# Designing an antibody Fv against adenylyl-sulfate kinase

The target is adenylyl-sulfate kinase from Pseudoalteromonas: MVIWITGLPGAGKTTIARQLLNTLQSQNLHANLLDGDELRSVLDNPGYDKESRQKLAYVYSGLANLISSQNTIAIVATVAMFDEIREWNRANIDNYLEVFVKVSDDDLLKRNKNNLYSKSNKKSNVYGKDIPIQLPKQPDLIIENSNHSSIDKHVETIVSSFRLANSKGEDTKTLWQA

The starting Fv, with heavy (HC) and light (LC) chains each numbered sequentially: VH: QVQLQESGPGLVKPSETLSLTCTVSGGSISSELYLWGWIRQPPGKGLEWIGSIFGNGIAFYNPSLKSRVTISVDTSKNQFSLKMNSMTAADTAVYYCARGTFARGGRRSLRLRVLIDYWGQGTLVTVSS VL: QSALTQPPSVSGAPGQRVAISCTGSSADSEIRFDVHWYQQLPRTAPKLLIYGNNKRPSGVPDRFSGSQSGTSASLVITGLQPEDEADYFCQSSVNIVSPWVFGTGTKVTVL

Computed backbone of the complex, before any changes:
């Protein structure tokens, strides 16, 4: 199973993904987290231009698929706002749960993760400013993450959704063969 | 075999609160394998999703009804419930409880999709003064 | 969430073929349209007829079949029987937290 947690920078993906990892491990499930910032560090900090972001996103997808084929839950926390990446995941990953973490624009500015949304930010290649945003069109789960929402509840929602999705991993017409 | 049965009043006065209960038999409402829900059908009209709930109490609602709907679970009674505030004549309908399960259309059908495999018999709720 | 569009009614004589369309509101080419179908006999609860576009639960006759293409799905009844006179609803899921979006319903009349 791949649990793909995506959202704009500062949406809270990493916080949710780390607590999800801990929760699944406490339930004696084999789970691993592919965090985008940590993976960039391992890969000698690839560039932030569109081409570099797309190449890196395919690396996330490929590693997640490889890990998940070994009886392990692969949790991916990434921005990777490209339609082609999500299409590749759905076509090539057998068990794929796509989670879109949303947050209001005001909450994004208040969080200002990595100083990406400030007018005075000198970084280029920012999503929605320098690189077109392709938001998930059909995520399996939408998490409304706000400053007043519970991370515990968000993680419980993802776990419940994961459990529901795994209950019928085979052809569901056997559901009716009493 | 799993069976779902709605219970509650068939008549509600305008502005009052509807309270319905779904009793589950032949299965456990606390099962992590299922999603539970409420659906309504005005006489001679189509089906409308009201809301859904996991066995651990996490609930989600139709945005058009969210402000006046609460769904809850009572695992000790193997039941889940619907409360709907501020009832009007437009809320007159048959109310169904339902069990949802995941259906997978094979590797190339790439969407997690929830179907309804068991419906309650339905209960008519009339809103009248 | 917008309802899925179905024709209000279709009719056929016994033994004929009828088809019911189910159309989503999205025209986006990247949206896959997976549906389930329910049969509602007069004065009864709906029951699952077709799931995952084209799969039949045990006990559903072979004359019921389903298909999907683009943003549209279809339920086909071949060899129409008098007992097939019912309302038919398609249903899709937006996501797990909005799991059930129903079509407008189609009444099948057997002439």
């Amino acid at each position: 199973m791949v649990i793909w947690i995506t959202g704009l920078p500062g949406a809270g993906k990493t916080t949710i993904a780390r607590q999800l990892l801990n929760t699944l491990q406490s339930q004696n499930l084999h789970a691993n987290l592919l965090d985008g910032d940590e993976l960039r560090s391992v890969l000698d900090n690839p560039g932030y231009d569109k081409e570099s972001r797309q190449k890196l996103a395919y690396v996330y997808s490929g590693l997640a698929n490889l890990i998940s084929s070994q009886n392990t839950i692969a949790i991916v926390a990434t921005v990777a706002m490209f339609d082609e990446i999500r299409e590749w995941n759905r076509a090539n990953i057998d068990n794929y749960l796509e989670v879109f973490v949303k947050v209001s624009d005001d909450d994004l500015l208040k969080r200002n993760k990595n100083n990406l949304y400030s007018k005075s930010n000198k970084k280029s290649n920012v999503y929605g400013k320098d690189i077109p945003i392709q938001l998930p069109k059909q995520p399996d789960l939408i998490i409304e993450n706000s400053n007043h929402s519970s991370i515990d509840k968000h993680v419980e929602t993802i776990v419940s959704s994961f459990r529901l999705a795994n209950s019928k991993g085979e052809d569901t017409k056997t559901l009716w063969q009493a | 075999q799993v069976q779902l049965q709605e219970s509650g009043p068939g008549l509600v006065k305008p502005s009052e609160t509807l309270s319905l209960t779904c009793t589950v038999s032949g299965g456990s409402i606390s099962s992590e394998l299922y999603l539970w829900g409420w659906i309504r059908q005005p006489p001679g009209k189509g089906l409308e999703w009201i809301g859904s709930i996991f066995g651990n109490g996490i609930a989600f609602y139709n945005p058009s009804l969210k402000s006046r709907v609460t769904i809850s679970v009572d695992t000790s009674k193997n039941q889940f419930s619907l409360k709907m505030n501020s009832m009007t004549a437009a809320d007159t309908a048959v109310y169904y409880c339902a069990r949802g399960t995941f259906a997978r259309g094979g590797r190339r059908s790439l969407r997690l999709r929830v179907l309804i495999d068991y419906w309650g018999q339905g209960t008519l709720v009339t809103v009248s003064s | 969430q917008s309802a899925l569009t179905q024709p209000p009614s279709v009719s056929g004589a016994p033994g004929q073929r009828v088809a019911i369309s189910c159309t989503g509101s999205s025209a986006d080419s990247e949206i896959r349209f997976d549906v389930h179908w329910y049969q509602q006999l007069p004065r009864t609860a709906p029951k699952l007829l077709i799931y995952g576009n084209n799969k039949r639960p045990s006990g559903v006759p072979d004359r019921f079949s389903g298909s999907q293409s683009g943003t549209s799905a279809s339920l086909v009844i071949t060899g129409l029987q008098p007992e097939d006179e019912a309302d038919y609803f398609c249903q899709s899921s937006v996501n797990i937290v909005s799991p059930w979006v129903f079509g407008t319903g189609t009444k099948v009349t057997v002439l």

Every structure and binding outcome here is a computer prediction, with nothing measured.

## The heavy-chain loops and their neighbors

Suppose someone swaps in HC E32G. Would that be an upgrade for predicted binding?

Prediction: No, a large downgrade. HC E32, in CDR-H1, lies against target R163 and forms a salt bridge with it. Glycine offers neither charge nor side chain, and the complex can no longer be modelled with confidence. This suggests that the charge pair anchors the binder, and the starting design remains the current lead.

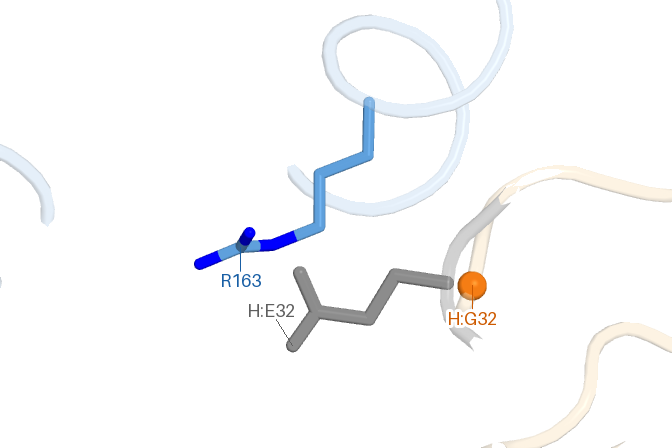
HC E32G beside target R163, with the old side chain in gray, the new one in orange and target residues in blue. Here and below, any dashes link polar atoms that lie close in one sampled model; the text counts only contacts that most of the models share.

Is computed binding better after HC R107K, or not?

Prediction: Not better; essentially unchanged. In CDR-H3, the arginine makes a salt bridge with target D94, which the shorter lysine only grazes. This bridge appears dispensable, though lysine does preserve the charge. The current lead keeps arginine.

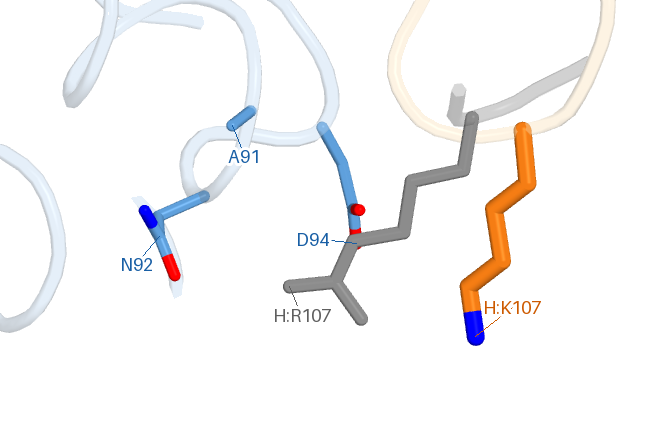
HC R107K with target A91, N92 and D94.

Suppose HC I29V+R111G are present. Would this Fv be a poorer binder in the model?

Prediction: No, a better one. Position 29, in CDR-H1, has no lasting target contact with either residue. HC R111, in CDR-H3, rests on target Q138 but brings its positive charge near target R90. Glycine merely brushes target R90 and D140, and elsewhere LC Y51 stops resting on target T172. Relief of repulsion is a plausible cause, but neither mutation is tested alone. Both enter the current lead.

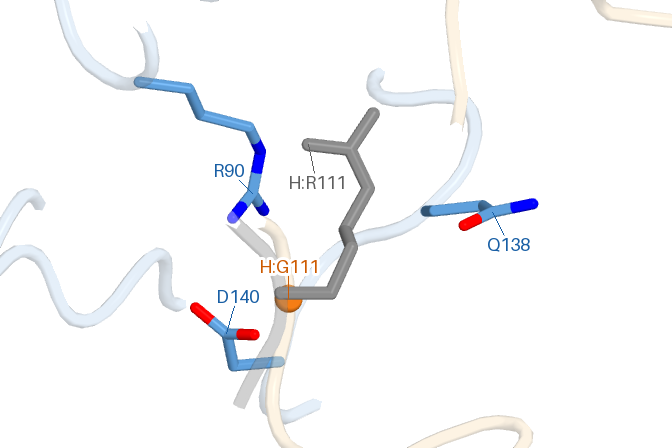
HC R111G with target R90, Q138 and D140.

How does the LC W100F mutant stack up against the current lead on predicted binding?

Prediction: Roughly level. Neither aromatic ring at this CDR-L3 position holds a contact with the target. Across in CDR-H3, HC L110 trades target R90 for Y96, and HC L112 loses its backbone hydrogen bond to target D140, with little net effect. Tryptophan stays.

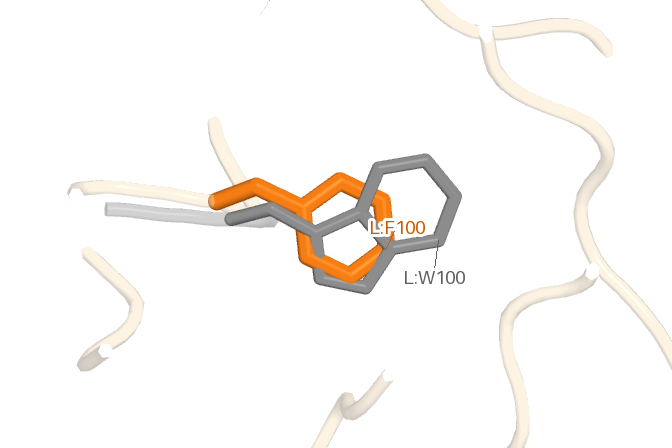
LC W100F, with no target residue close enough to draw.

Would swapping in HC L33S be an upgrade for modelled binding?

Prediction: Yes, an upgrade. This CDR-H1 leucine leans on target S167, while serine only skims L164 and S167. HC R104 gains a hydrogen bond to the backbone of target S167, and HC L110 leaves target R90. A polar residue may suit the edge of this polar target loop better than a hydrophobic one. HC L33S joins the current lead.

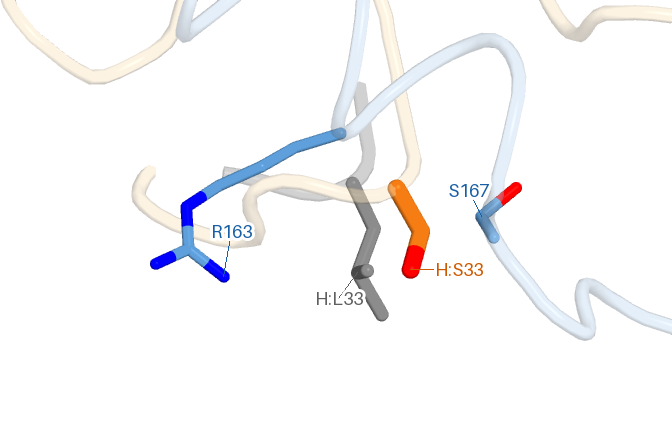
HC L33S with target R163 and S167.

## Around the target's C-terminal tail

Is predicted binding better after HC Y118P, or not?

Prediction: Not better; about the same. This tyrosine at the end of CDR-H3 just reaches target T174, and proline makes no sustained contact. HC D117, LC S58 and LC G59 lose their holds on target L175, K173 and W176, respectively, while HC L110 regains target R90. Those tail contacts seem to count for little, and the mutation is left behind.

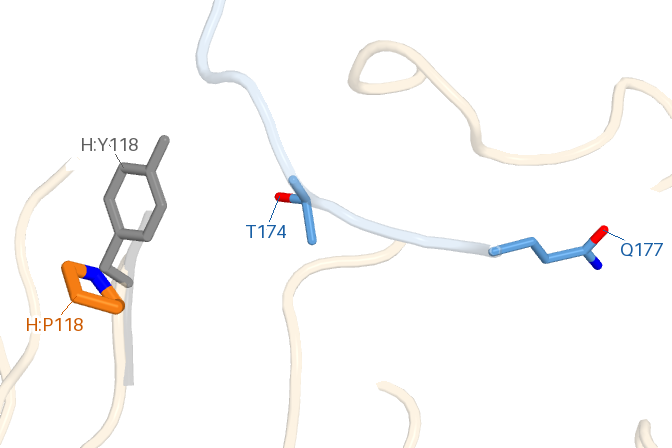
HC Y118P with target T174 and Q177.

Suppose HC S33E is present. Would the Fv be expected to bind more poorly?

Prediction: No, about as well as before. Glutamate restores the contact with target S167 that leucine had, yet matches serine. Polarity therefore seems a better explanation than small size for the earlier gain. The current lead retains serine.

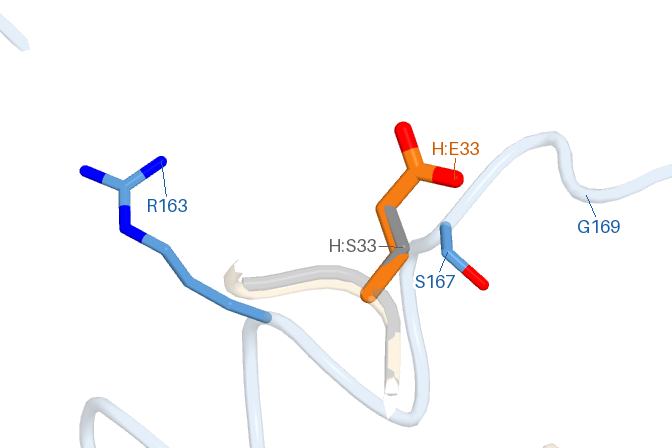
HC S33E with target R163, S167 and G169.

How does HC R99D + LC D28E stack up against the current lead in the model?

Prediction: Roughly level. HC R99, in CDR-H3, lightly touches target E170, and LC D28, in CDR-L1, forms a salt bridge with target K137. Neither replacement keeps a stable contact. The tail loses the same contacts as with HC Y118P, while the backbone of HC D117 gains a hydrogen bond to target T174. The K137 bridge looks expendable, unless opposing effects cancel. Neither mutation is kept.

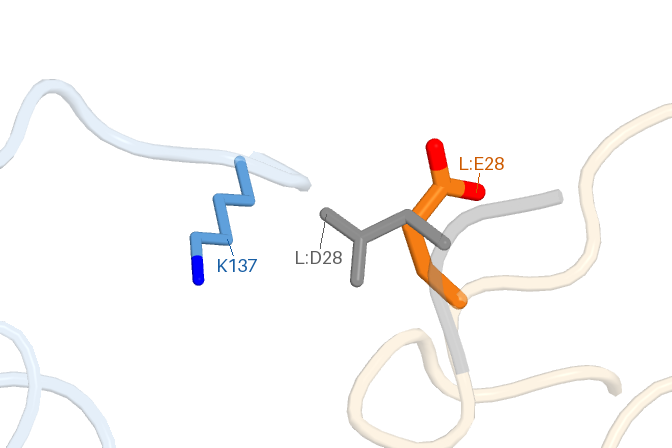
LC D28E with target K137.

## CDR-H2, the target helix and the light-chain framework

Suppose someone swaps in HC N56Y + LC Y51W. Would that be an upgrade for computed binding?

Prediction: No, a downgrade. HC N56, in CDR-H2, hydrogen-bonds to target S160, whereas tyrosine lies against R163 instead. In the framework, LC Y51 is by now hydrogen-bonded to target T172; tryptophan rests on L175 and bonds to its backbone. The binder shifts, and LC K47 and L49 lose target W176. Added bulk may disturb the fit, but either mutation could be responsible, and both are dropped.

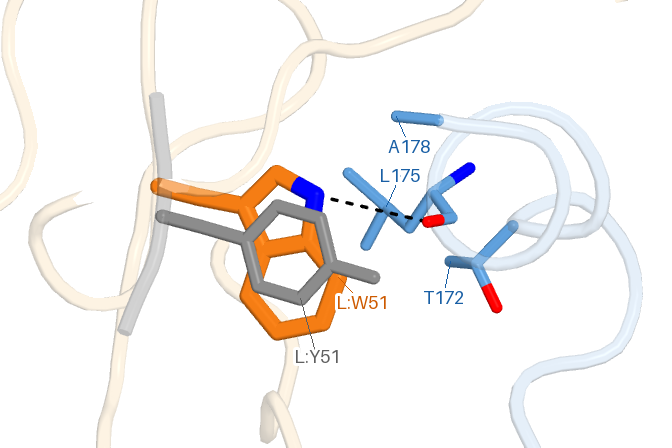
LC Y51W with target T172, L175 and A178.

Is modelled binding better after HC N56S, or not?

Prediction: Better, yes. Serine keeps the hydrogen bond to target S160 with a shorter side chain. HC R104 adds hydrogen bonds to target L164 and T172, and HC R113 forms a salt bridge with target D140, although HC F54 loses target L164 and LC S58 loses target K173. A compact polar residue may let the loop sit more comfortably on the helix. The current lead takes on HC N56S.

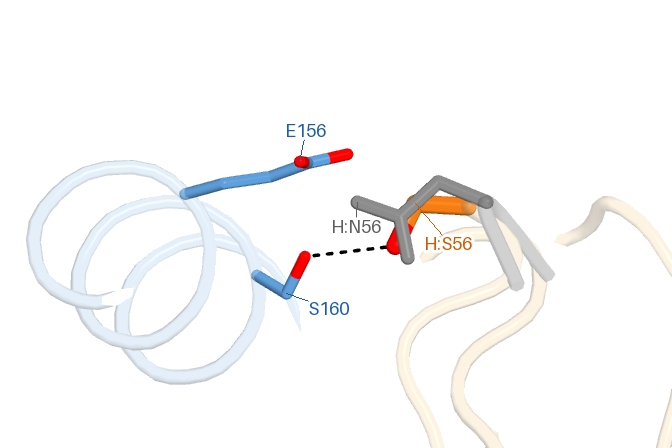
HC N56S with target E156 and S160.

With HC I58Y present, would the Fv be a poorer predicted binder?

Prediction: Yes, a much poorer one. This CDR-H2 isoleucine sits against target E156. Tyrosine reaches K153 and T157 instead and hydrogen-bonds to T157, but HC F60 loses its own contact with that threonine. HC R104 also gives up its new bonds. The ring may crowd its neighbor off the helix, a cost that a new hydrogen bond does not repay. Isoleucine stays.

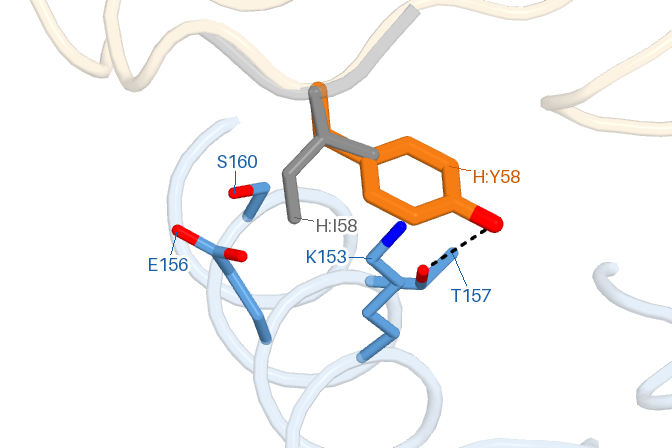
HC I58Y with target K153, E156, T157 and S160.

## CDR-L3 and CDR-H3, from the target strand to the tail

How does LC I96L compare with the current lead on predicted binding?

Prediction: Roughly level. Both of these CDR-L3 residues touch target S161 and make a backbone-to-backbone hydrogen bond with target D140. Leucine loses the packing against D140, which LC N95 picks up, and the salt bridges from HC R99 to target E170 and HC R113 to target D140 lapse. The backbone bond probably matters more than side-chain branching. The current lead is unchanged.

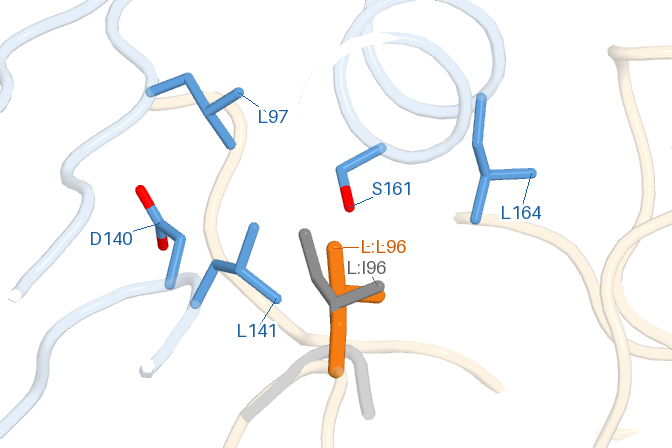
LC I96L with target L97, D140, L141, S161 and L164.

Would swapping in HC D117H be an upgrade in the model?

Prediction: No, a downgrade. This CDR-H3 aspartate touches target L175 and sits near the like charge of target E170. Histidine keeps the L175 contact and removes the charge conflict, which might be expected to help. HC R104 loses its bonds to target L164 and T172, and HC R113 its salt bridge, but similar losses are tolerated with LC I96L. The contacts give no clear explanation, and aspartate stays.

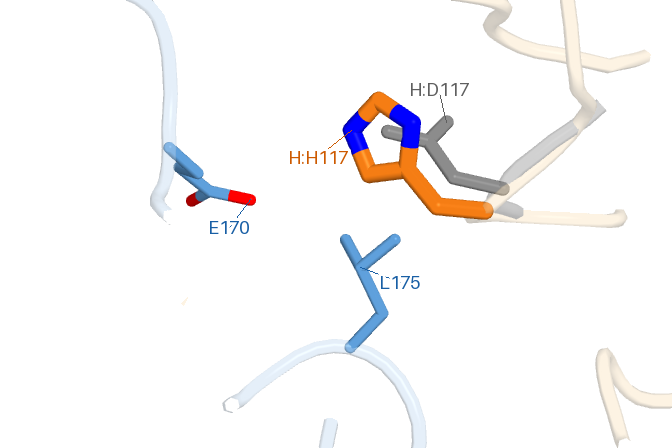
HC D117H with target E170 and L175.

Is computed binding better after HC Y118D, or not?

Prediction: Not better; essentially unchanged. The tyrosine now lies against target L175, a contact that aspartate gives up. HC R104 loses hydrogen bonds, while HC L110 gains contacts with target L97 and D140. With both proline and aspartate tolerated, the ring appears to contribute little. The current lead keeps it nonetheless.

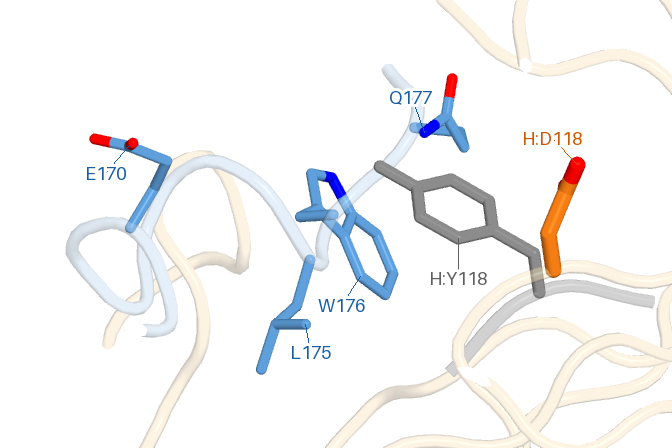
HC Y118D with target E170, L175, W176 and Q177.

Suppose LC N95V is present. Would this Fv be expected to bind more poorly?

Prediction: Yes, more poorly. This CDR-L3 asparagine only brushes the target from P139 to I142. Valine presses against D140, L141 and I142, while HC L112 loses its contact with target D140. A branched hydrophobic group may be ill suited to an acidic residue and a polar strand edge, even though it makes closer contact. The mutation is not kept.

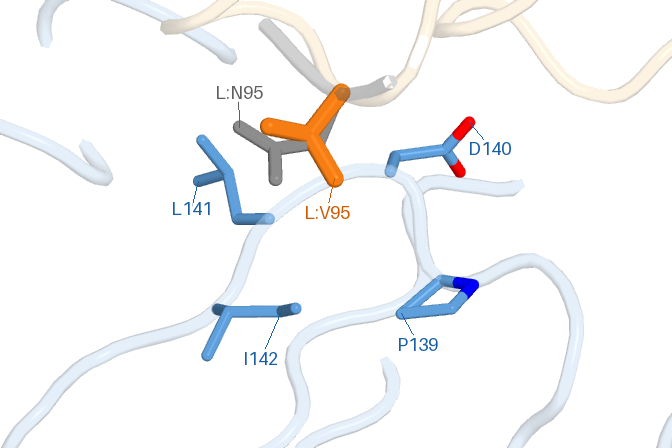
LC N95V with target P139, D140, L141 and I142.

How does HC F102R stack up against the current lead on modelled binding?

Prediction: Roughly level. The CDR-H3 phenylalanine covers target L164 and A165. Arginine lies along A165 and G169, hydrogen-bonds to the backbone of S167 and pairs its own backbone with that of E170. The binder shifts, HC Y34 engages target E170, and HC R104 loses its bonds to target L164, S167 and T172. One set of contacts seems to substitute for another, and phenylalanine stays.

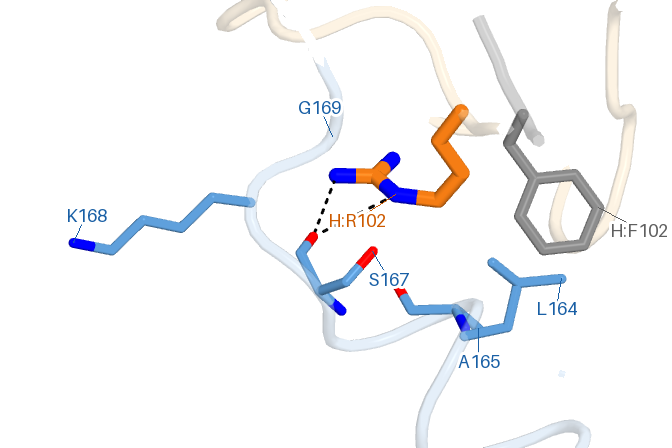
HC F102R with target L164, A165, S167, K168 and G169.

Suppose someone swaps in LC V97N. Would that be an upgrade for predicted binding?

Prediction: Yes, an upgrade. The CDR-L3 valine rests on target L141, whereas asparagine lies against I142 and hydrogen-bonds to its backbone. An amide can satisfy an exposed strand edge as valine cannot, which probably explains the gain. HC F54, S56 and I58 also add contacts along the target helix, while HC E32 and R104 lose hydrogen bonds to target L164. This mutant becomes the current lead.

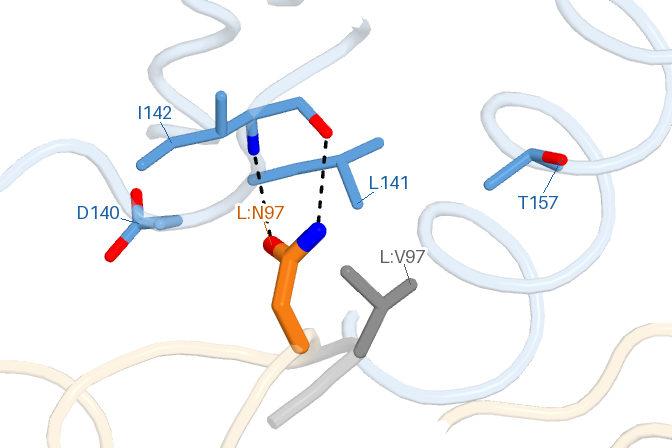
LC V97N with target D140, L141, I142 and T157.

## What this target wants from a binder

The best design carries HC I29V+L33S+N56S+R111G and LC V97N. It has a confidently modelled interface and is predicted to bind far better than the start.

Its sequence is: VH: QVQLQESGPGLVKPSETLSLTCTVSGGSVSSESYLWGWIRQPPGKGLEWIGSIFGSGIAFYNPSLKSRVTISVDTSKNQFSLKMNSMTAADTAVYYCARGTFARGGRRSLGLRVLIDYWGQGTLVTVSS VL: QSALTQPPSVSGAPGQRVAISCTGSSADSEIRFDVHWYQQLPRTAPKLLIYGNNKRPSGVPDRFSGSQSGTSASLVITGLQPEDEADYFCQSSVNINSPWVFGTGTKVTVL

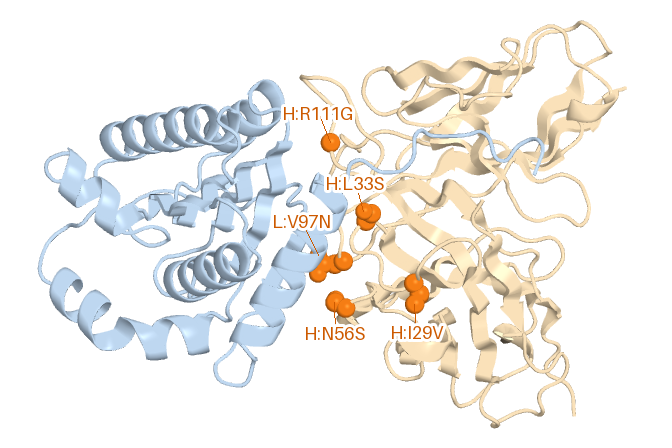
The whole final complex, with the target in pale blue, the binder in pale orange and side chains that differ from the start as orange spheres.

Along the target helix from K153 to A165, the predictions favor glutamate at HC 32 facing R163, a small hydrogen-bonding residue at HC 56 facing S160, and isoleucine over tyrosine at HC 58. HC F54, F60 and F102 supply aromatic packing, though the first two are untested and the last can give way to arginine. Just past the helix, a polar residue is favored at HC 33.

At target D140 to I142, the predictions favor hydrogen bonding, through the backbone of LC 96 and an asparagine at LC 97, with asparagine also preferred at LC 95. The target's tail lays W176 against the light-chain framework, but its contacts vary, and HC 118 accepts very different residues.

The predictions argue against removing the HC 32 side chain, putting a bulky ring at HC 58, placing valine at LC 95 or replacing HC D117 with histidine. More tentatively, since these mutations come in pairs, they discourage a positive charge near target R90 and enlarging HC 56 and LC 51 together.